The problem at this site on a bacterial DinB family protein is how to cover a largely nonpolar stretch of helix while accommodating the charged side chains scattered along it and in a neighbouring loop. The starting design is a 63-residue minibinder that lays two helices against this surface. All structures and binding effects described here are computed, and none is measured in a laboratory.

Target sequence: MASYHLEGLTTQECLWRPAAEGLHVRQTSDGNWHADWPAHEGYSLGPSSIAWLTWHMGFWWSMVLDHTLDAGTLTRESLLWPGTADGVRAQAAKLHGRWSALLEGLDDSELQATERTRWPFKDRPFGDVVAWANVELTKSAAEIGYARFLHAGSLTDADPG

Starting binder sequence: SYDREFERMLEEMIADLRALAERVKPHMNSGGSYARYFRAMYDDLMESIEFLELLLRRARRER

Here is the predicted structure of the unmutated complex.
């Protein structure tokens, strides 16, 4: 699902901003790419960039896997945008592989268990985390796909030849 | 408190998905070359909303 929307994605396309004040990523002097986080609850600042959307997908996916399977030490601030479209595809493929392996290993008792449910919420059956993650992935894919449609339209408008 | 946090997350996600579905909806019936693509996207969004609404109803009953 999400990998379909990443096919043919270029780094230039990722960094294109559909709205001047929409969420984006910013490169610091060390060469790393850090994502914006909303200063307030106003998500009406316009569409986010594809770079931000792909960072966000990597963020929630890495966080749920880390807090489920690993040390649970990753933070939003430690999760960087990969810097290139190739890096985005590689990250998505790795996360997808880990997620698929997790799902294949689950049985009904693990889905009902609440002790593995630590992020993004607590004290719910782990099956609720799985459902949430599948919907998050669907949302990310749709947002990326729509942003790519907007980018394609902007190229037509700016260069109608 | 945790139950309300989960419910708030679901409510926010449903609202976001509904807003995105509304932006997608005109493009699936436009007759353009992307209509099938946007219809598939719309269908996936609506299916996700149904799942989240089911989870939300269940969480509210268990509260």
């Amino acid at each position: 699902m999400a990998s379909y929307h990443l096919e043919g994605l270029t780094t230039q396309e990722c960094l294109w901003r559909p709205a001047a004040e929409g969420l984006h990523v910013r490169q610091t002097s060390d060469g790393n790419w850090h994502a914006d986080w909303p200063a307030h609850e106003g998500y009406s600042l316009g569409p986010s960039s594809i770079a931000w959307l792909t960072w966000h997908m990597g963020f929630w996916w890495s966080m749920v896997l880390d807090h489920t399977l690993d040390a649970g030490t990753l933070t939003r601030e430690s999760l960087l945008w990969p810097g290139t479209a190739d890096g985005v595809r590689a990250q998505a493929a790795k996360l997808h592989g880990r997620w698929s392996a997790l799902l294949e290993g689950l049985d009904d008792s693990e889905l009902q268990a609440t002790e593995r449910t630590r992020w993004p919420f607590k004290d719910r059956p782990f099956g609720d985390v799985v459902a949430w993650a599948n919907v998050e992935l669907t949302k990310s894919a749709a947002e990326i796909g729509y942003a790519r449609f907007l980018h394609a339209g902007s190229l037509t408008d700016a260069d109608p030849g | 408190s945790y139950d309300r946090e989960f419910e708030r997350m679901l409510e926010e996600m449903i609202a976001d998905l509904r807003a995105l579905a509304e932006r997608v909806k005109p493009h699936m019936n436009s007759g353009g070359s992307y209509a099938r693509y946007f219809r598939a996207m719309y269908d996936d969004l609506m299916e996700s909303i149904e799942f989240l609404e089911l989870l939300l109803r269940r969480a509210r009953r268990e509260r």

Each design adds a mutation to the best binder so far, the incumbent, and is compared with it.

Y37S shortens a tyrosine on binder helix 2 that rests against target Y4 and H5 and hydrogen-bonds to H5. The binder bearing it is predicted to underperform the incumbent. No reliable pose emerges, but serine may simply be too short to cover this patch.

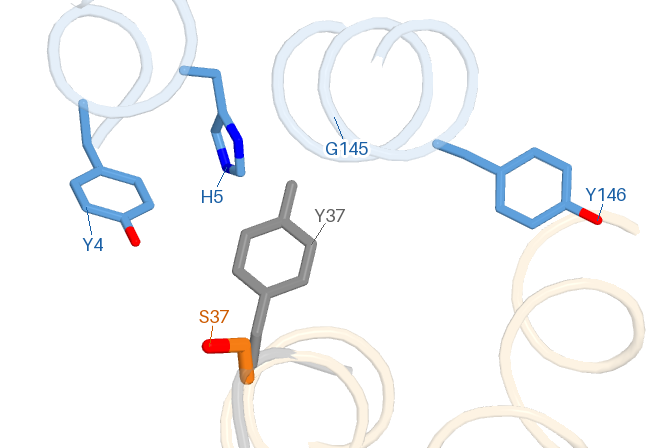
Y37S overlaid on the earlier design's pose near target Y4 and H5, with the old side chain gray, the new one orange and target residues blue. These views use one predicted model apiece and draw its polar contacts as dashes; the text follows the consensus of the predictions, so the two can differ.

F6N replaces a ring on binder helix 1 that lies against target F121, R124 and D128. The variant's affinity probably sinks below the incumbent's. Its placement is uncertain, and a small polar amide is presumably a poor substitute for a broad nonpolar face.

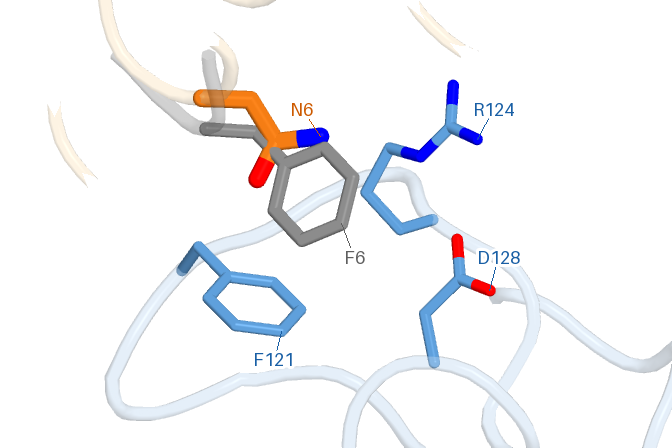
F6N overlaid on the earlier design's pose, with target F121, R124 and D128.

Y34W enlarges an aromatic on binder helix 2 that contacts target F149. Predicted binding improves greatly, and this design becomes the incumbent. W34 keeps the F149 contact, while binder Y37 gains one with target G145. The larger indole probably covers more of the exposed phenyl ring.

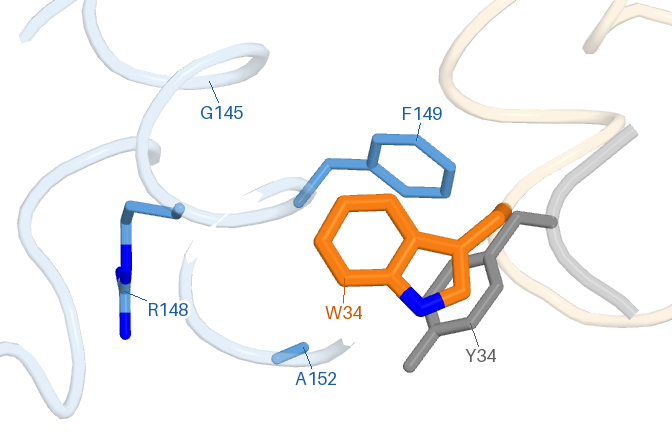
Y34W with target G145, R148, F149 and A152.

M13V alters a helix 1 methionine that spans target W132, V135 and E136. Given this mutation, the binder will likely bind far worse. The complex has no dependable pose. Valine lacks methionine's reach and is less comfortable in a helix, and either could matter.

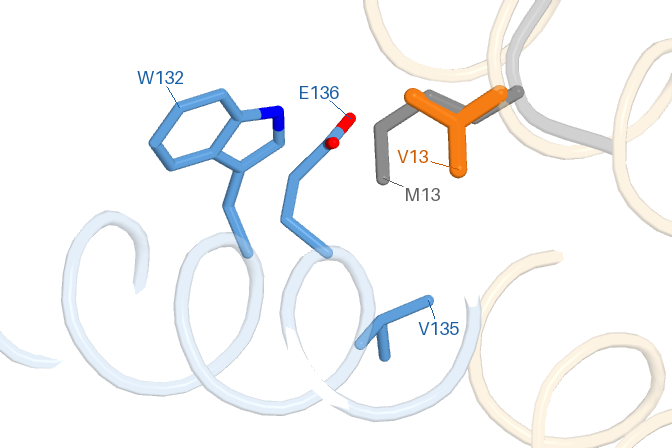
M13V with target W132, V135 and E136.

Y37Q returns to the binder tyrosine, which now touches target Y4, H5 and G145. The modelled interaction is preserved at about the incumbent's strength, and the mutation is not kept. Q37 only grazes Y4, and binder M41 trades target G145 for Y146. The ring and its hydrogen bond seem dispensable here.

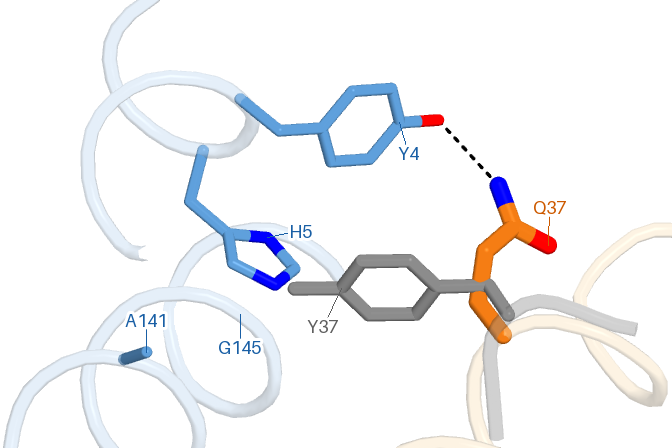
Y37Q with target Y4, H5 and G145.

H27F changes a helix 1 histidine that sits against target F149. The mutation sharply weakens predicted affinity. F27 still meets F149, and binder R58 moves away from the like-charged target R124. Neither observation explains the loss.

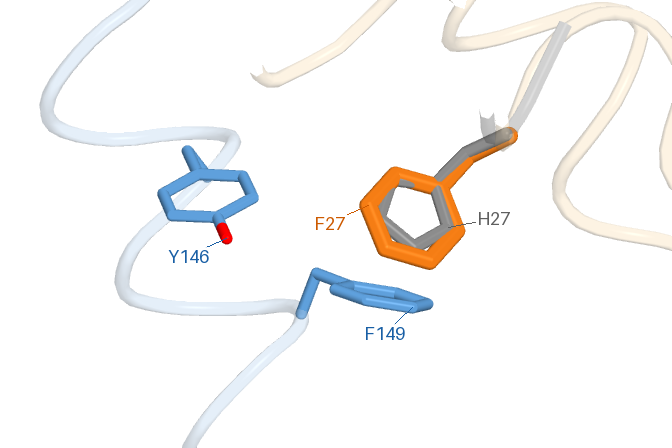
H27F with target Y146 and F149.

L45N puts an amide in place of the helix 2 leucine that covers target A142. The binder bearing it is predicted to fall far short of the incumbent. N45 merely brushes T138 and A142, so it probably gives up a nonpolar contact and leaves a polar group without partners.

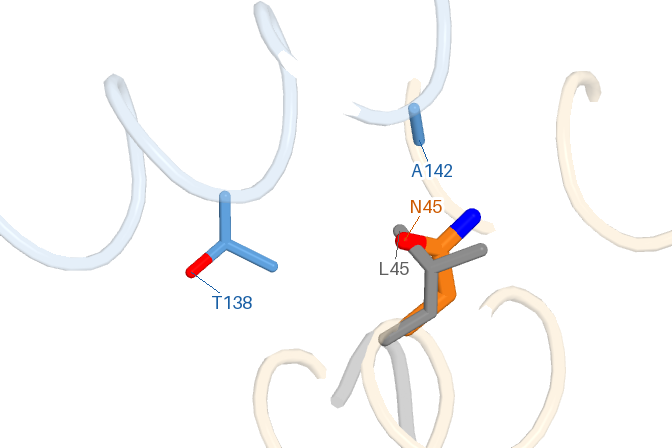
L45N with target T138 and A142.

F38Y adds a hydroxyl to the helix 2 ring that nestles against target Y146 and F149. The variant's affinity probably drops far below the incumbent's. No trustworthy pose is found, though the hydroxyl may be crowded or costly to strip of water.

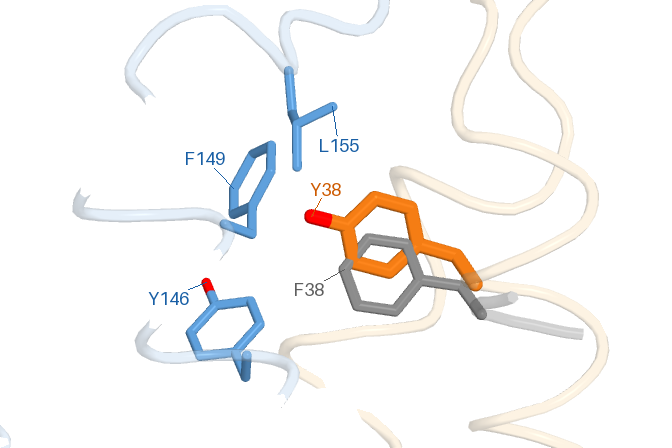
F38Y with target Y146, F149 and L155.

S48N enlarges a helix 2 serine that touches target V135. For this variant, binding probably deteriorates. N48 reaches T138 as well as V135, but the added contact may come at the price of wedging a polar amide between the helices.

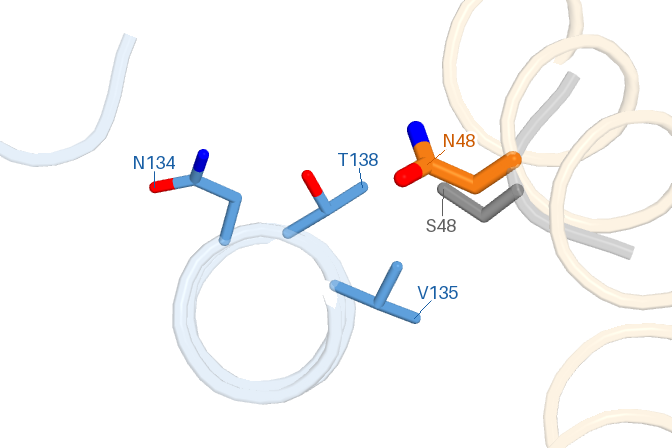
S48N with target N134, V135 and T138.

E12Q neutralizes a helix 1 glutamate lying near the like-charged target E41. Given this mutation, the binder will likely bind much as before, so the incumbent stays. Q12 makes no lasting target contact. Any repulsion relieved is probably minor, perhaps screened by water.

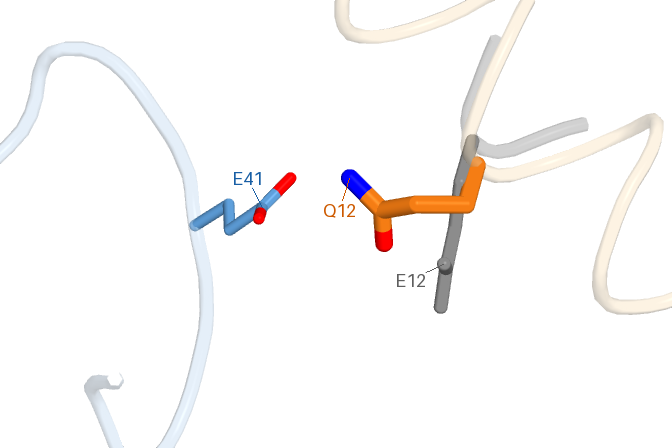
E12Q with target E41.

M9F swaps in a ring for the helix 1 methionine that touches target P120, F121 and W132. The modelled interaction is strengthened, and this design takes over as the incumbent. F9 has the same partners, and its flat, rigid face plausibly fits this cluster of rings better than a flexible chain does.

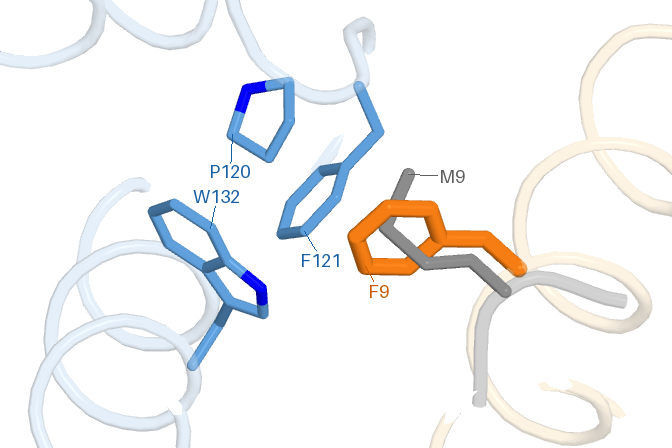
M9F with target P120, F121 and W132.

F6V puts a small branched side chain where the binder's ring meets target F121, R124 and D128. The mutation severely weakens predicted affinity, and the pose becomes uncertain. Since both polar asparagine and nonpolar valine lose, this position probably needs the ring's size and shape.

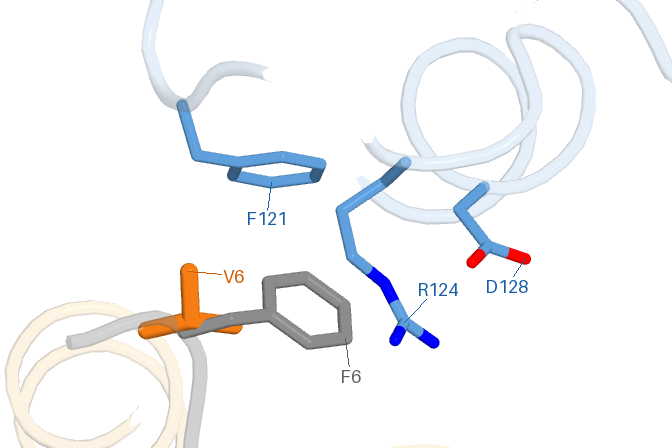
F6V with target F121, R124 and D128.

Y37K puts a positive charge in place of the binder tyrosine that contacts target Y4, H5 and G145. The binder bearing it is predicted to outperform the incumbent and replaces it. K37 has no persistent target contact, but binder L17 gains target V135, binder M41 gains target Y146, and binder E12 moves away from target E41. The benefit may come from a subtle reseating of the binder. Lysine and glutamine also favor helices more than serine does, which could help explain the pattern here, although each was tried in a different background.

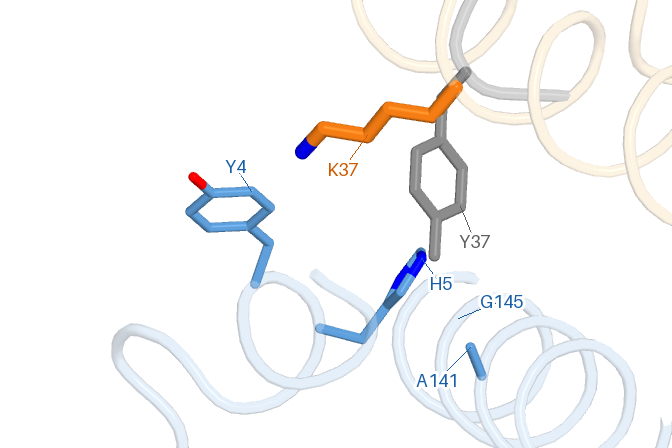
Y37K with target Y4, H5 and G145.

L45M exchanges the binder leucine over target A142 for an unbranched nonpolar chain. The variant's affinity probably sinks far below the incumbent's. M45 still touches A142, but binder L17 loses target V135. Taken with the asparagine result, this suggests that leucine's shape matters along with its nonpolar character.

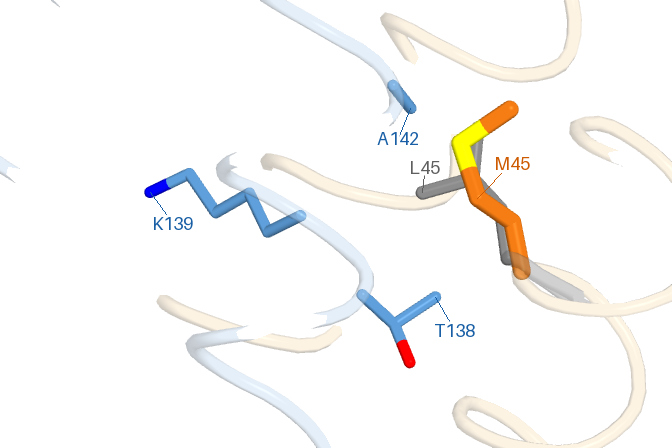
L45M with target T138, K139 and A142.

M41W enlarges the helix 2 methionine lying across target A142, G145 and Y146. Binding probably persists about unchanged, and the mutation is not adopted. W41 keeps A142 and G145, gives up Y146, and both touches and hydrogen-bonds to target H5. The gains and losses may cancel.

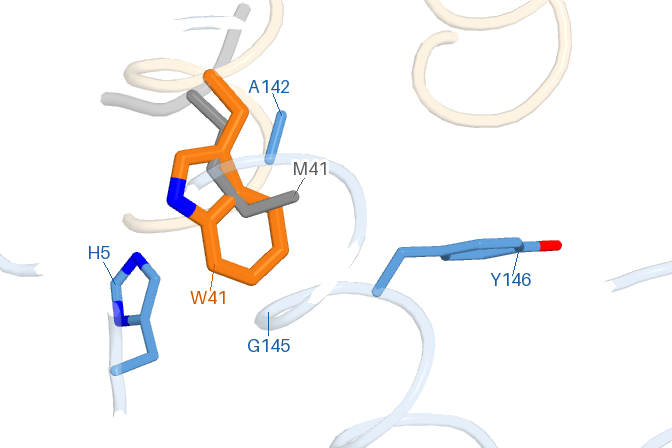
M41W with target H5, A142, G145 and Y146.

R58E reverses the charge of a helix 2 arginine that by now only skims target D128. Given this mutation, the binder will likely bind much worse. E58 finds no stable partner, and binder L17 loses target V135. Repulsion from D128 is a plausible cause, since charges act beyond contact distance.

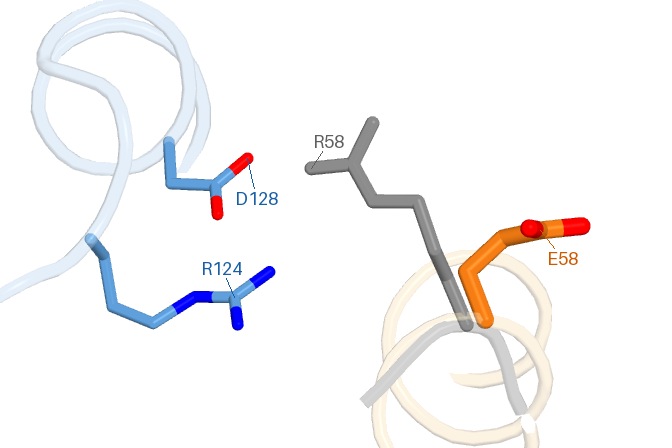
R58E with target R124 and D128.

L55Y enlarges a helix 2 leucine in light contact with target D128 and A131. The modelled interaction is greatly weakened. Y55 presses against both and hydrogen-bonds to D128, and binder Y2 gains target R124. However, binder F9 loses target P120, and the salt bridge from binder E62 to R124 breaks. The bulky ring probably levers this end of the binder out of place.

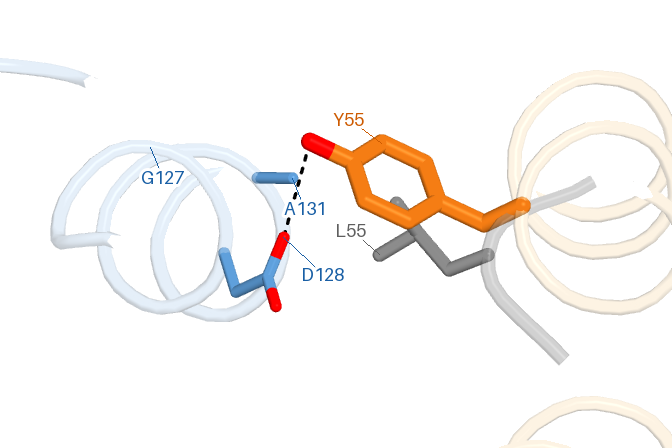
L55Y with target G127, D128 and A131.

Y2W changes a tyrosine in the binder's N-terminal loop that has no steady hold on the target in the incumbent. The mutation strongly weakens predicted affinity. W2 reaches target K122, while binder E12 is again close to target E41. That modest repulsion does not readily account for so large a loss.

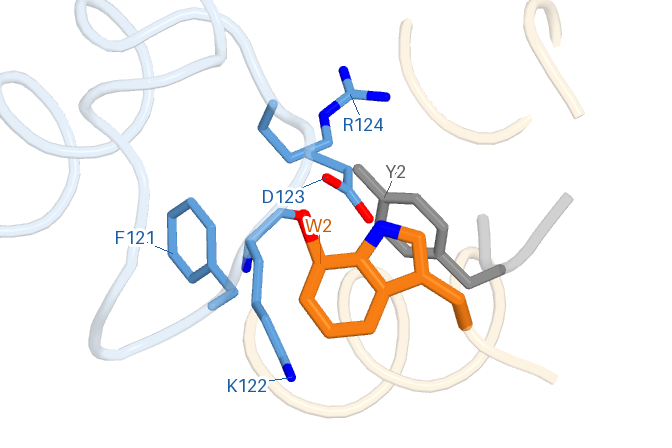
Y2W with target F121, K122, D123 and R124.

The best design overall carries M9F, Y34W and Y37K. It is predicted to bind far better than the start, and its interface is modelled with confidence.

Final binder sequence: SYDREFERFLEEMIADLRALAERVKPHMNSGGSWARKFRAMYDDLMESIEFLELLLRRARRER

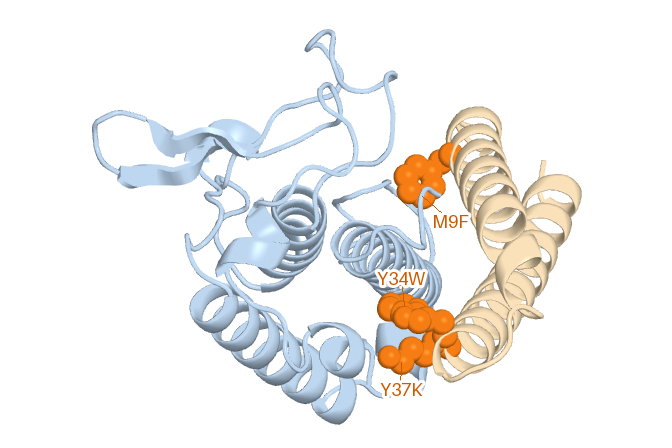
The final complex, with the target pale blue, the binder pale orange and the side chains that differ from the start as orange spheres.

On this target, the predictions favor aromatic side chains at both ends of the interface. At one end, binder F6 and F9 cover the target loop around F121, with F9 also reaching W132. At the other, binder W34 meets target R148 and F149, F38 meets Y146 and F149, and H27 is preferred to phenylalanine beside F149. Between them, the models favor closely fitted side chains: a long methionine at binder position 13 across target W132, V135 and E136, leucine at 45 over A142, and a small serine at 48 by V135. Binder L17 and L52 also contact V135, though neither was varied.

Salt bridges from binder D16 to target K139 and from binder E62 to target R124 complete the modelled interface. Arginine is favored over glutamate at binder position 58, near target D128, and lysine does well at 37 without steady target contact. Binder positions 12 and 41 tolerate the substitutions tried.

The predictions argue against shrinking binder F6 or M13, adding polar groups at 38 or 45, substituting methionine at 45, and adding bulk at 2, 48 or 55. An extra contact or hydrogen bond is no guarantee of better predicted binding, particularly when it disturbs those already in place.